# Minibinder variants against a Streptomyces nuclease-related domain-containing protein

The target is a nuclease-related domain-containing protein from Streptomyces.

Target sequence: MKAHTRRADAQAAACDAGAVGEARTAALLAPLEAAGWKVLHDRRIPGARRANADHIVVTPAARVYVVDSKLWSAKWTVHAEGGRLTHGDAARGGDRSRSVRSLLFETQLVERALEWPVQPLMVIHNAPVAGGRFVVEGIPVMPAHMLVQALVLNDGVRDPRAVLLGERAERVLPPYR

Starting binder sequence: SKLDEFVAFLRSRGFEVEEQKGGTLLVKPAGSDLEPEFVDFRADADRSAWEGLVERARAAAAQ

No experiment stands behind the structures or binding outcomes here; all are computed predictions.

Variant 1. With the starting design as the template, T24E sharply lowers predicted affinity. The binder's Thr24, on strand 2, only grazes the target's Gln119, Val135, Gly138 and Pro140. With glutamate there, the complex cannot be modelled reliably, perhaps because a charge is poorly accommodated beside this largely nonpolar patch. The template, meaning the best design so far, is unchanged.

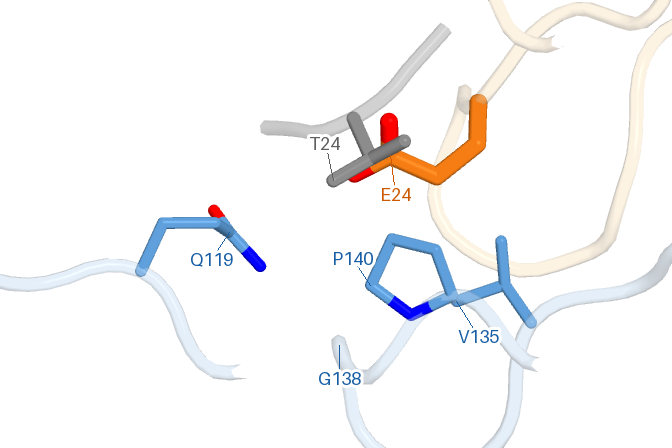
T24E, with the old side chain in gray, the new one in orange, and target residues Gln119, Val135, Gly138 and Pro140 in blue. Throughout, dashed lines are the polar contacts of just the one model drawn; the discussion ignores those that don't recur across predictions.

Variant 2. E35R with F38M is predicted to be highly unfavorable for binding. In the template, loop residue Glu35 brushes target Gly131 through Arg133, while Phe38 on strand 3 nestles against target Arg133, Phe134, Val135, Pro140 and Met142. The variant has no dependable placement. Either losing the ring or putting a positive charge near Arg133 could be responsible, and neither mutation is kept.

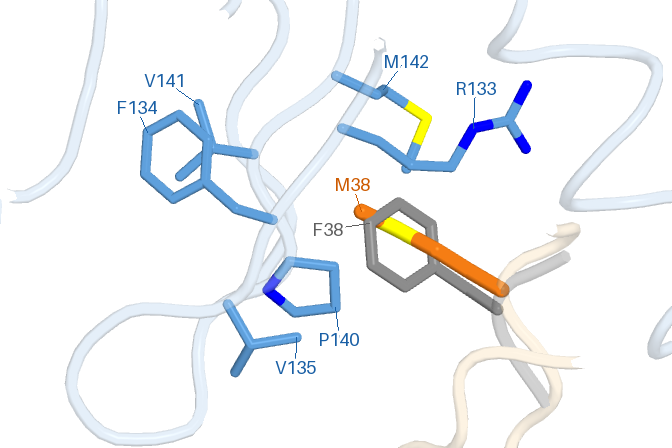
F38M among target residues Arg133, Phe134, Val135, Pro140, Val141 and Met142.

Variant 3. For the V39Y and A57I variant, we'd expect binding to be much weaker than the template's. Binder Val39 on strand 3 and Ala57 on helix 2 both lightly touch target Leu153, and Val39 also skims Asn154. No convincing complex emerges with the larger side chains, which may crowd the space between strand, helix and target. Both are dropped.

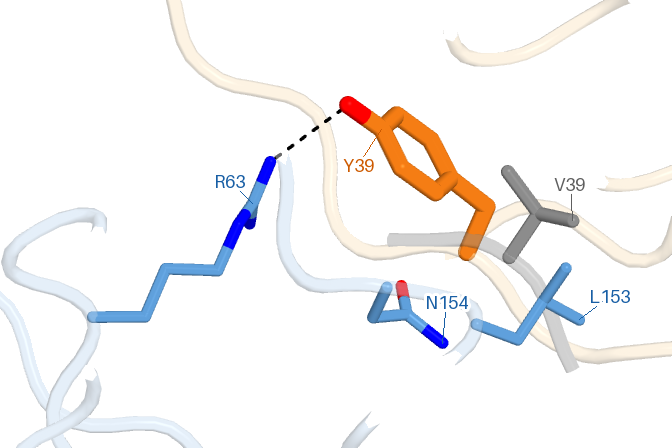
V39Y with target residues Arg63, Leu153 and Asn154.

Variant 4. D40P yields a binder predicted to grip the target far less firmly than the template. Asp40, on binder strand 3, hydrogen-bonds to target Tyr65 and lies against Asn154, with which it shares a backbone hydrogen bond. The variant's binding mode is unresolved. Proline lacks an amide hydrogen and constrains the backbone, so it probably disrupts this stretch of strand. Asp40 stays.

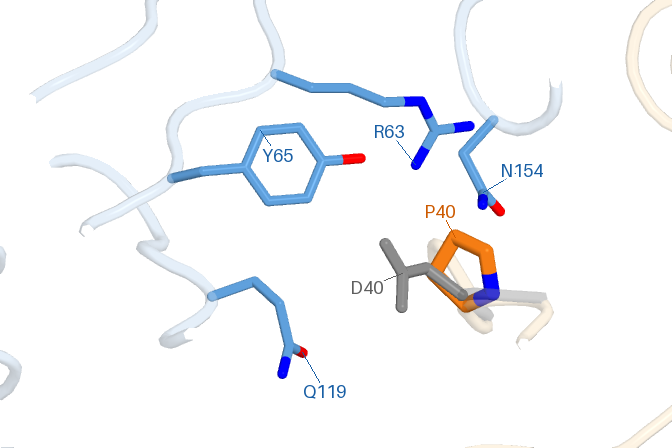
D40P, laid onto the template's pose, with target residues Arg63, Tyr65, Gln119 and Asn154.

Variant 5. With the template as the baseline, T24V raises predicted affinity. Where threonine made only glancing contact, the binder's Val24 packs against target Val135 and Pro140, and binder Phe38 gains contact with target Leu121. Valine swaps threonine's hydroxyl for a methyl at nearly the same size. Together with T24E, this suggests that the patch prefers a nonpolar partner. The variant becomes the template.

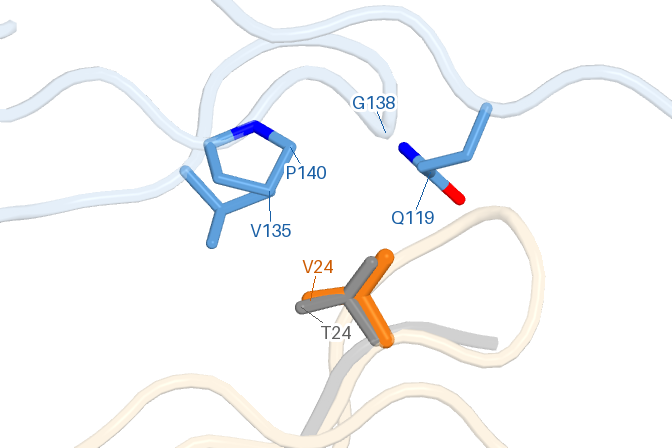
T24V beside target residues Gln119, Val135, Gly138 and Pro140.

Variant 6. F38V is computed to be very unfavorable for binding. In the current template, Phe38 rests on target Leu121, Pro140 and Asn154. Valine keeps the backbone hydrogen bond to Asn154 and touches Arg133 and Pro140, but no longer packs against Leu121 or Asn154. The short side chain likely leaves empty some space that the ring fills. Phe38 is retained.

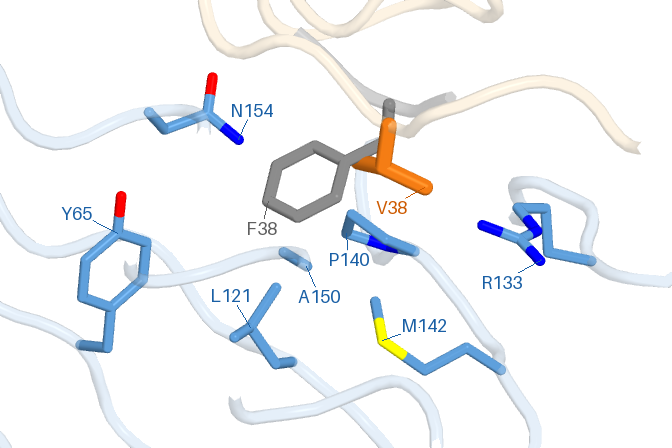
F38V with surrounding target residues, including Leu121, Arg133, Pro140, Met142 and Asn154.

Variant 7. For D40Q with A60L, we'd expect binding to be much stronger than the template's. Binder position 40 gives up a salt bridge and backbone hydrogen bond to target Arg63 and a hydrogen bond to Tyr65. The glutamine instead lies against Gln119 and hydrogen-bonds to it, keeping the backbone bond to Asn154. On binder helix 2, Ala60 scarcely reaches target Gln149, whereas Leu60 packs against both Gln149 and Leu153. The longer side chains plausibly cover more surface, though their contributions cannot be separated. Both enter the template.

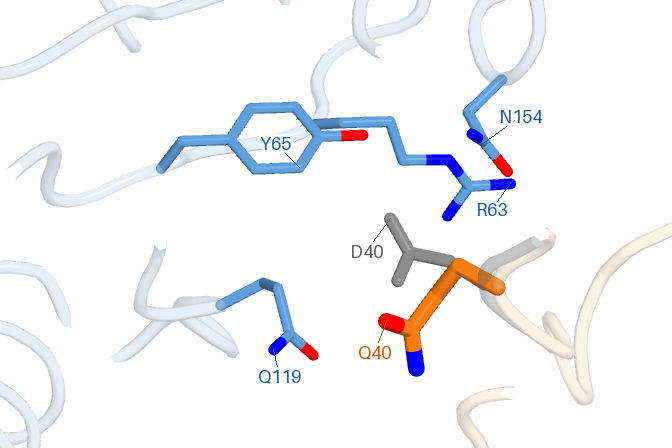
D40Q among target residues Arg63, Tyr65, Gln119 and Asn154.

Variant 8. R56Y yields a binder expected to hold the target much less firmly than the template does. Arg56, on binder helix 2, leans on target Leu153 and hydrogen-bonds to the backbone of Leu153 and Asp155, where a target helix ends. The variant cannot be placed with confidence. A rigid phenol presumably cannot reproduce the bonds of arginine's guanidinium group. The mutation is discarded.

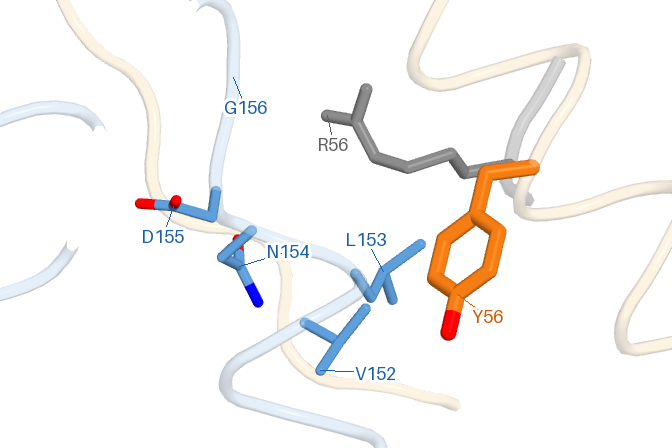
R56Y beside the target segment from Val152 to Gly156.

Variant 9. Relative to the template, D44E lowers predicted affinity. This binder loop position forms a salt bridge with target Arg63 as either aspartate or glutamate, but the variant loses a separate bridge between binder Lys21 and target Glu137. The extra methylene may shift how the binder sits, although the local contact does not explain the result. Asp44 remains.

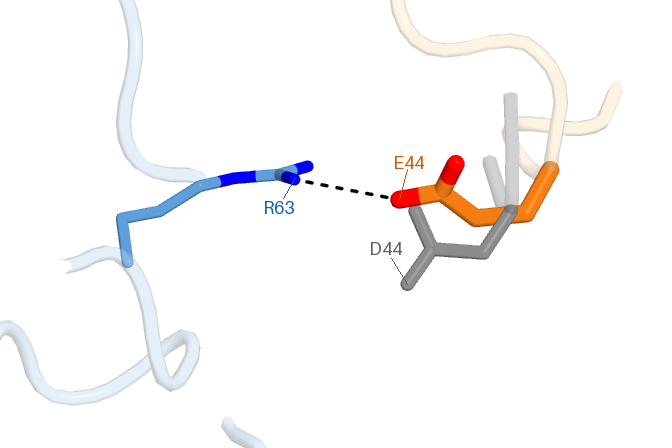
D44E next to target Arg63.

Variant 10. L53P is strongly unfavorable for predicted binding. The binder's Leu53 makes a hydrophobic contact with target Leu153, and with proline no trustworthy arrangement of the complex is found. Proline probably distorts helix 2, which also carries Arg56 and Leu60, besides removing the leucine's contact. The template stands.

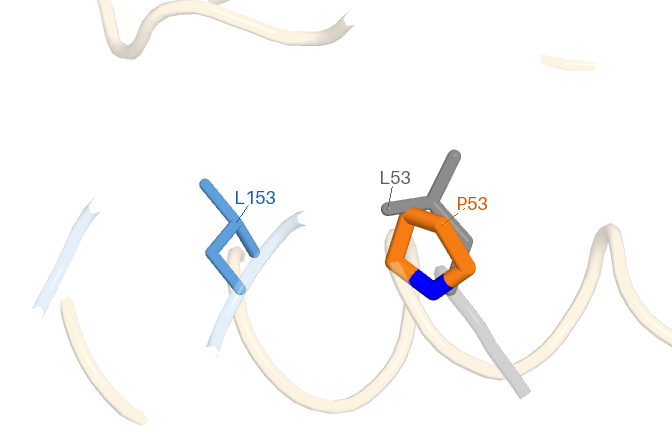
L53P next to target Leu153.

Variant 11. For the R42F variant, we'd expect stronger binding than the template's. Binder loop residue Arg42 hydrogen-bonds to target Tyr65 but also presses against Arg63, bringing two positive charges together. Phe42 keeps the contact with Arg63 and loses the hydrogen bond. Relief of the repulsion, possibly helped by a cation–π interaction, seems to outweigh that loss. R42F is carried forward.

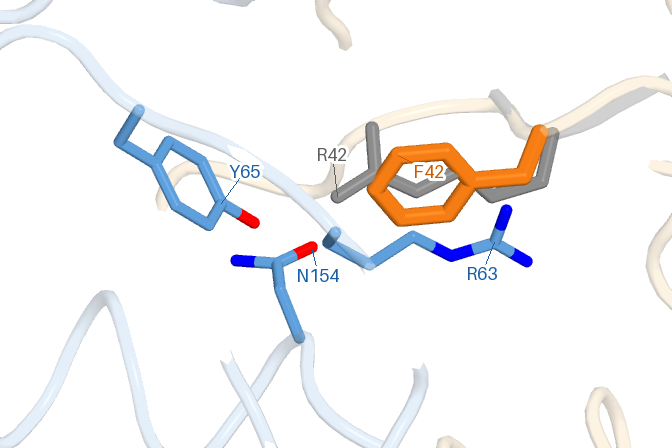
R42F with target residues Arg63, Tyr65 and Asn154.

Variant 12. R56L yields a binder whose modelled grip is far weaker than the template's. Leu56 packs against target Val152 and Leu153, but arginine's hydrogen bonds to the target backbone are gone, and binder Leu53 loses its packing against Leu153. Read alongside R56Y, this suggests that nonpolar contact cannot replace those bonds. Arg56 is kept.

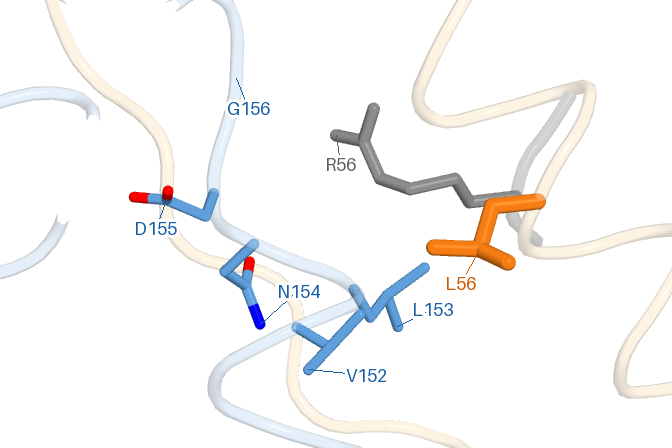
R56L beside the target segment from Val152 to Gly156.

Variant 13. Against the template, Q20V with P36N greatly lowers predicted affinity. Binder position 20, on strand 1, still contacts target Val135, and loop position 36 keeps its backbone hydrogen bond to target Arg133. Elsewhere, binder Leu26 gains contact with Arg133, while binder Lys21 loses its salt bridge to Glu137. These changes do not readily explain so large a drop or show which mutation causes it. Neither is adopted.

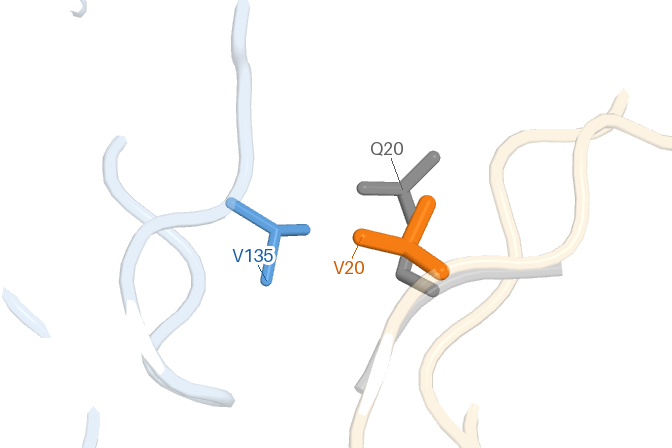
Q20V next to target Val135.

Variant 14. F38L with V39M is predicted to be highly unfavorable for binding. The template's Phe38 contacts target Arg133 through Val135 and Pro140 through Met142, while Val39 just skims Leu153 and Asn154. The variant gives no well-defined complex. Loss of the ring would fit the result for F38V, but the longer Met39 may also contribute. Both mutations are set aside.

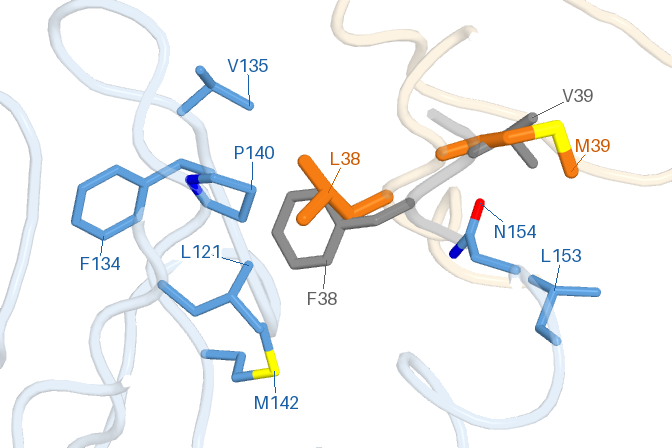
F38L and V39M, laid onto the template's pose, with target residues including Leu121, Phe134, Pro140, Leu153 and Asn154.

Variant 15. For E35S with V39A, we'd expect binding far weaker than the template's. In this template, Glu35 forms a salt bridge with target Arg133, and Val39 still has little contact with Leu153 and Asn154. The variant's position on the target is uncertain. Serine removes the charge and alanine is less suited to a strand than valine, so either could matter. The template is unchanged.

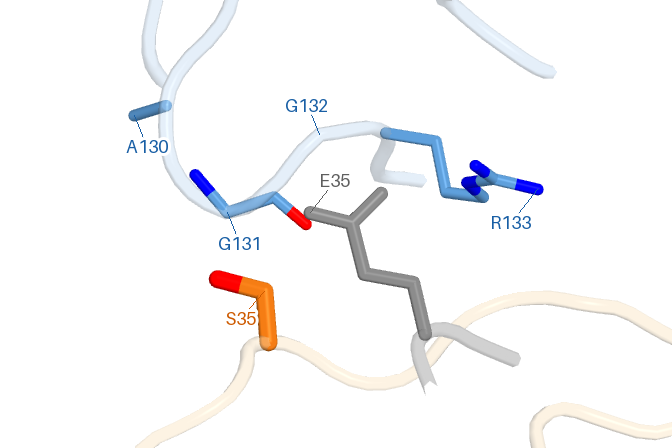
E35S, laid onto the template's pose, with target residues Ala130, Gly131, Gly132 and Arg133.

Variant 16. Q40F yields a binder predicted to grip the target more firmly than the template. The binder's Gln40 packs only against target Gln119, whereas Phe40 reaches Tyr65, Gln119, Leu121, Pro140 and Asn154 and preserves the backbone hydrogen bond to Asn154. The ring appears to fill this partly hydrophobic site more fully than the polar residues do, without proline's backbone constraint. Q40F is kept.

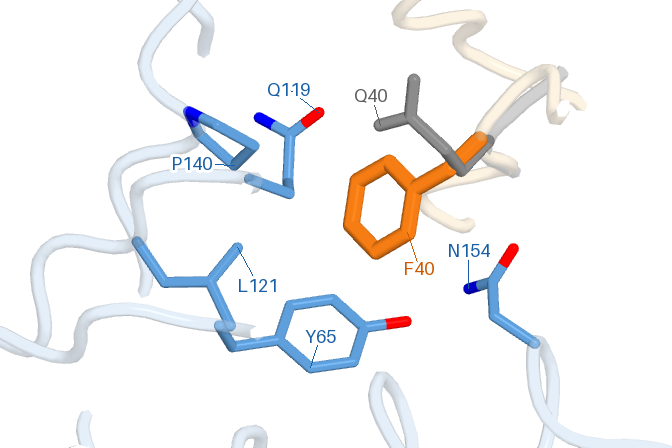
Q40F among target residues Tyr65, Gln119, Leu121, Pro140 and Asn154.

The best design overall is variant 16, which differs from the start by T24V, D40F, R42F and A60L. Its predicted binding is far better than the starting design's, and its interface is modelled with confidence.

Final binder sequence: SKLDEFVAFLRSRGFEVEEQKGGVLLVKPAGSDLEPEFVFFFADADRSAWEGLVERARALAAQ

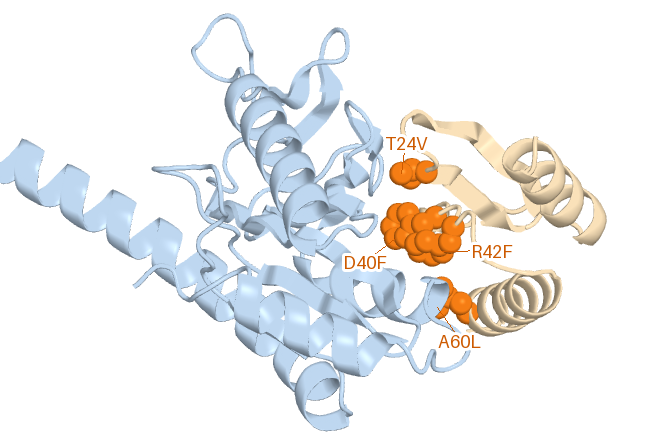
The final complex, with the target in pale blue, the binder in pale orange, and the side chains that differ from the start as orange spheres.

For this target, the predictions favor a binder strand with aromatic side chains at positions 38 and 40, both making backbone hydrogen bonds to target Asn154. Phe38 covers the target around Phe134, Val135, Pro140 and Met142, and Phe40 extends the contact to Tyr65, Gln119 and Leu121. A small nonpolar residue suits binder position 24, beside Pro140. On helix 2, the favored set is Leu53 against target Leu153, Arg56 bonding to the backbone of Leu153 and Asp155, and Leu60 against Gln149, though Leu60 is never tested alone.

Around this core, the predictions favor complementary charges: binder Glu35 and Glu37 with target Arg133, binder Lys21 with Glu137, and binder Asp44, in preference to glutamate, with Arg63 and Arg161. Beside target Arg63, a neutral ring at binder position 42 is preferred to another positive charge. The changes they disfavor in the binder are glutamate at 24, a nonaromatic residue at 38, proline at 40 or 53, and leucine or tyrosine in place of Arg56. Mutations at 20, 35, 36, 39 and 57 also call for caution, although they appear only in pairs, so their individual effects are unknown.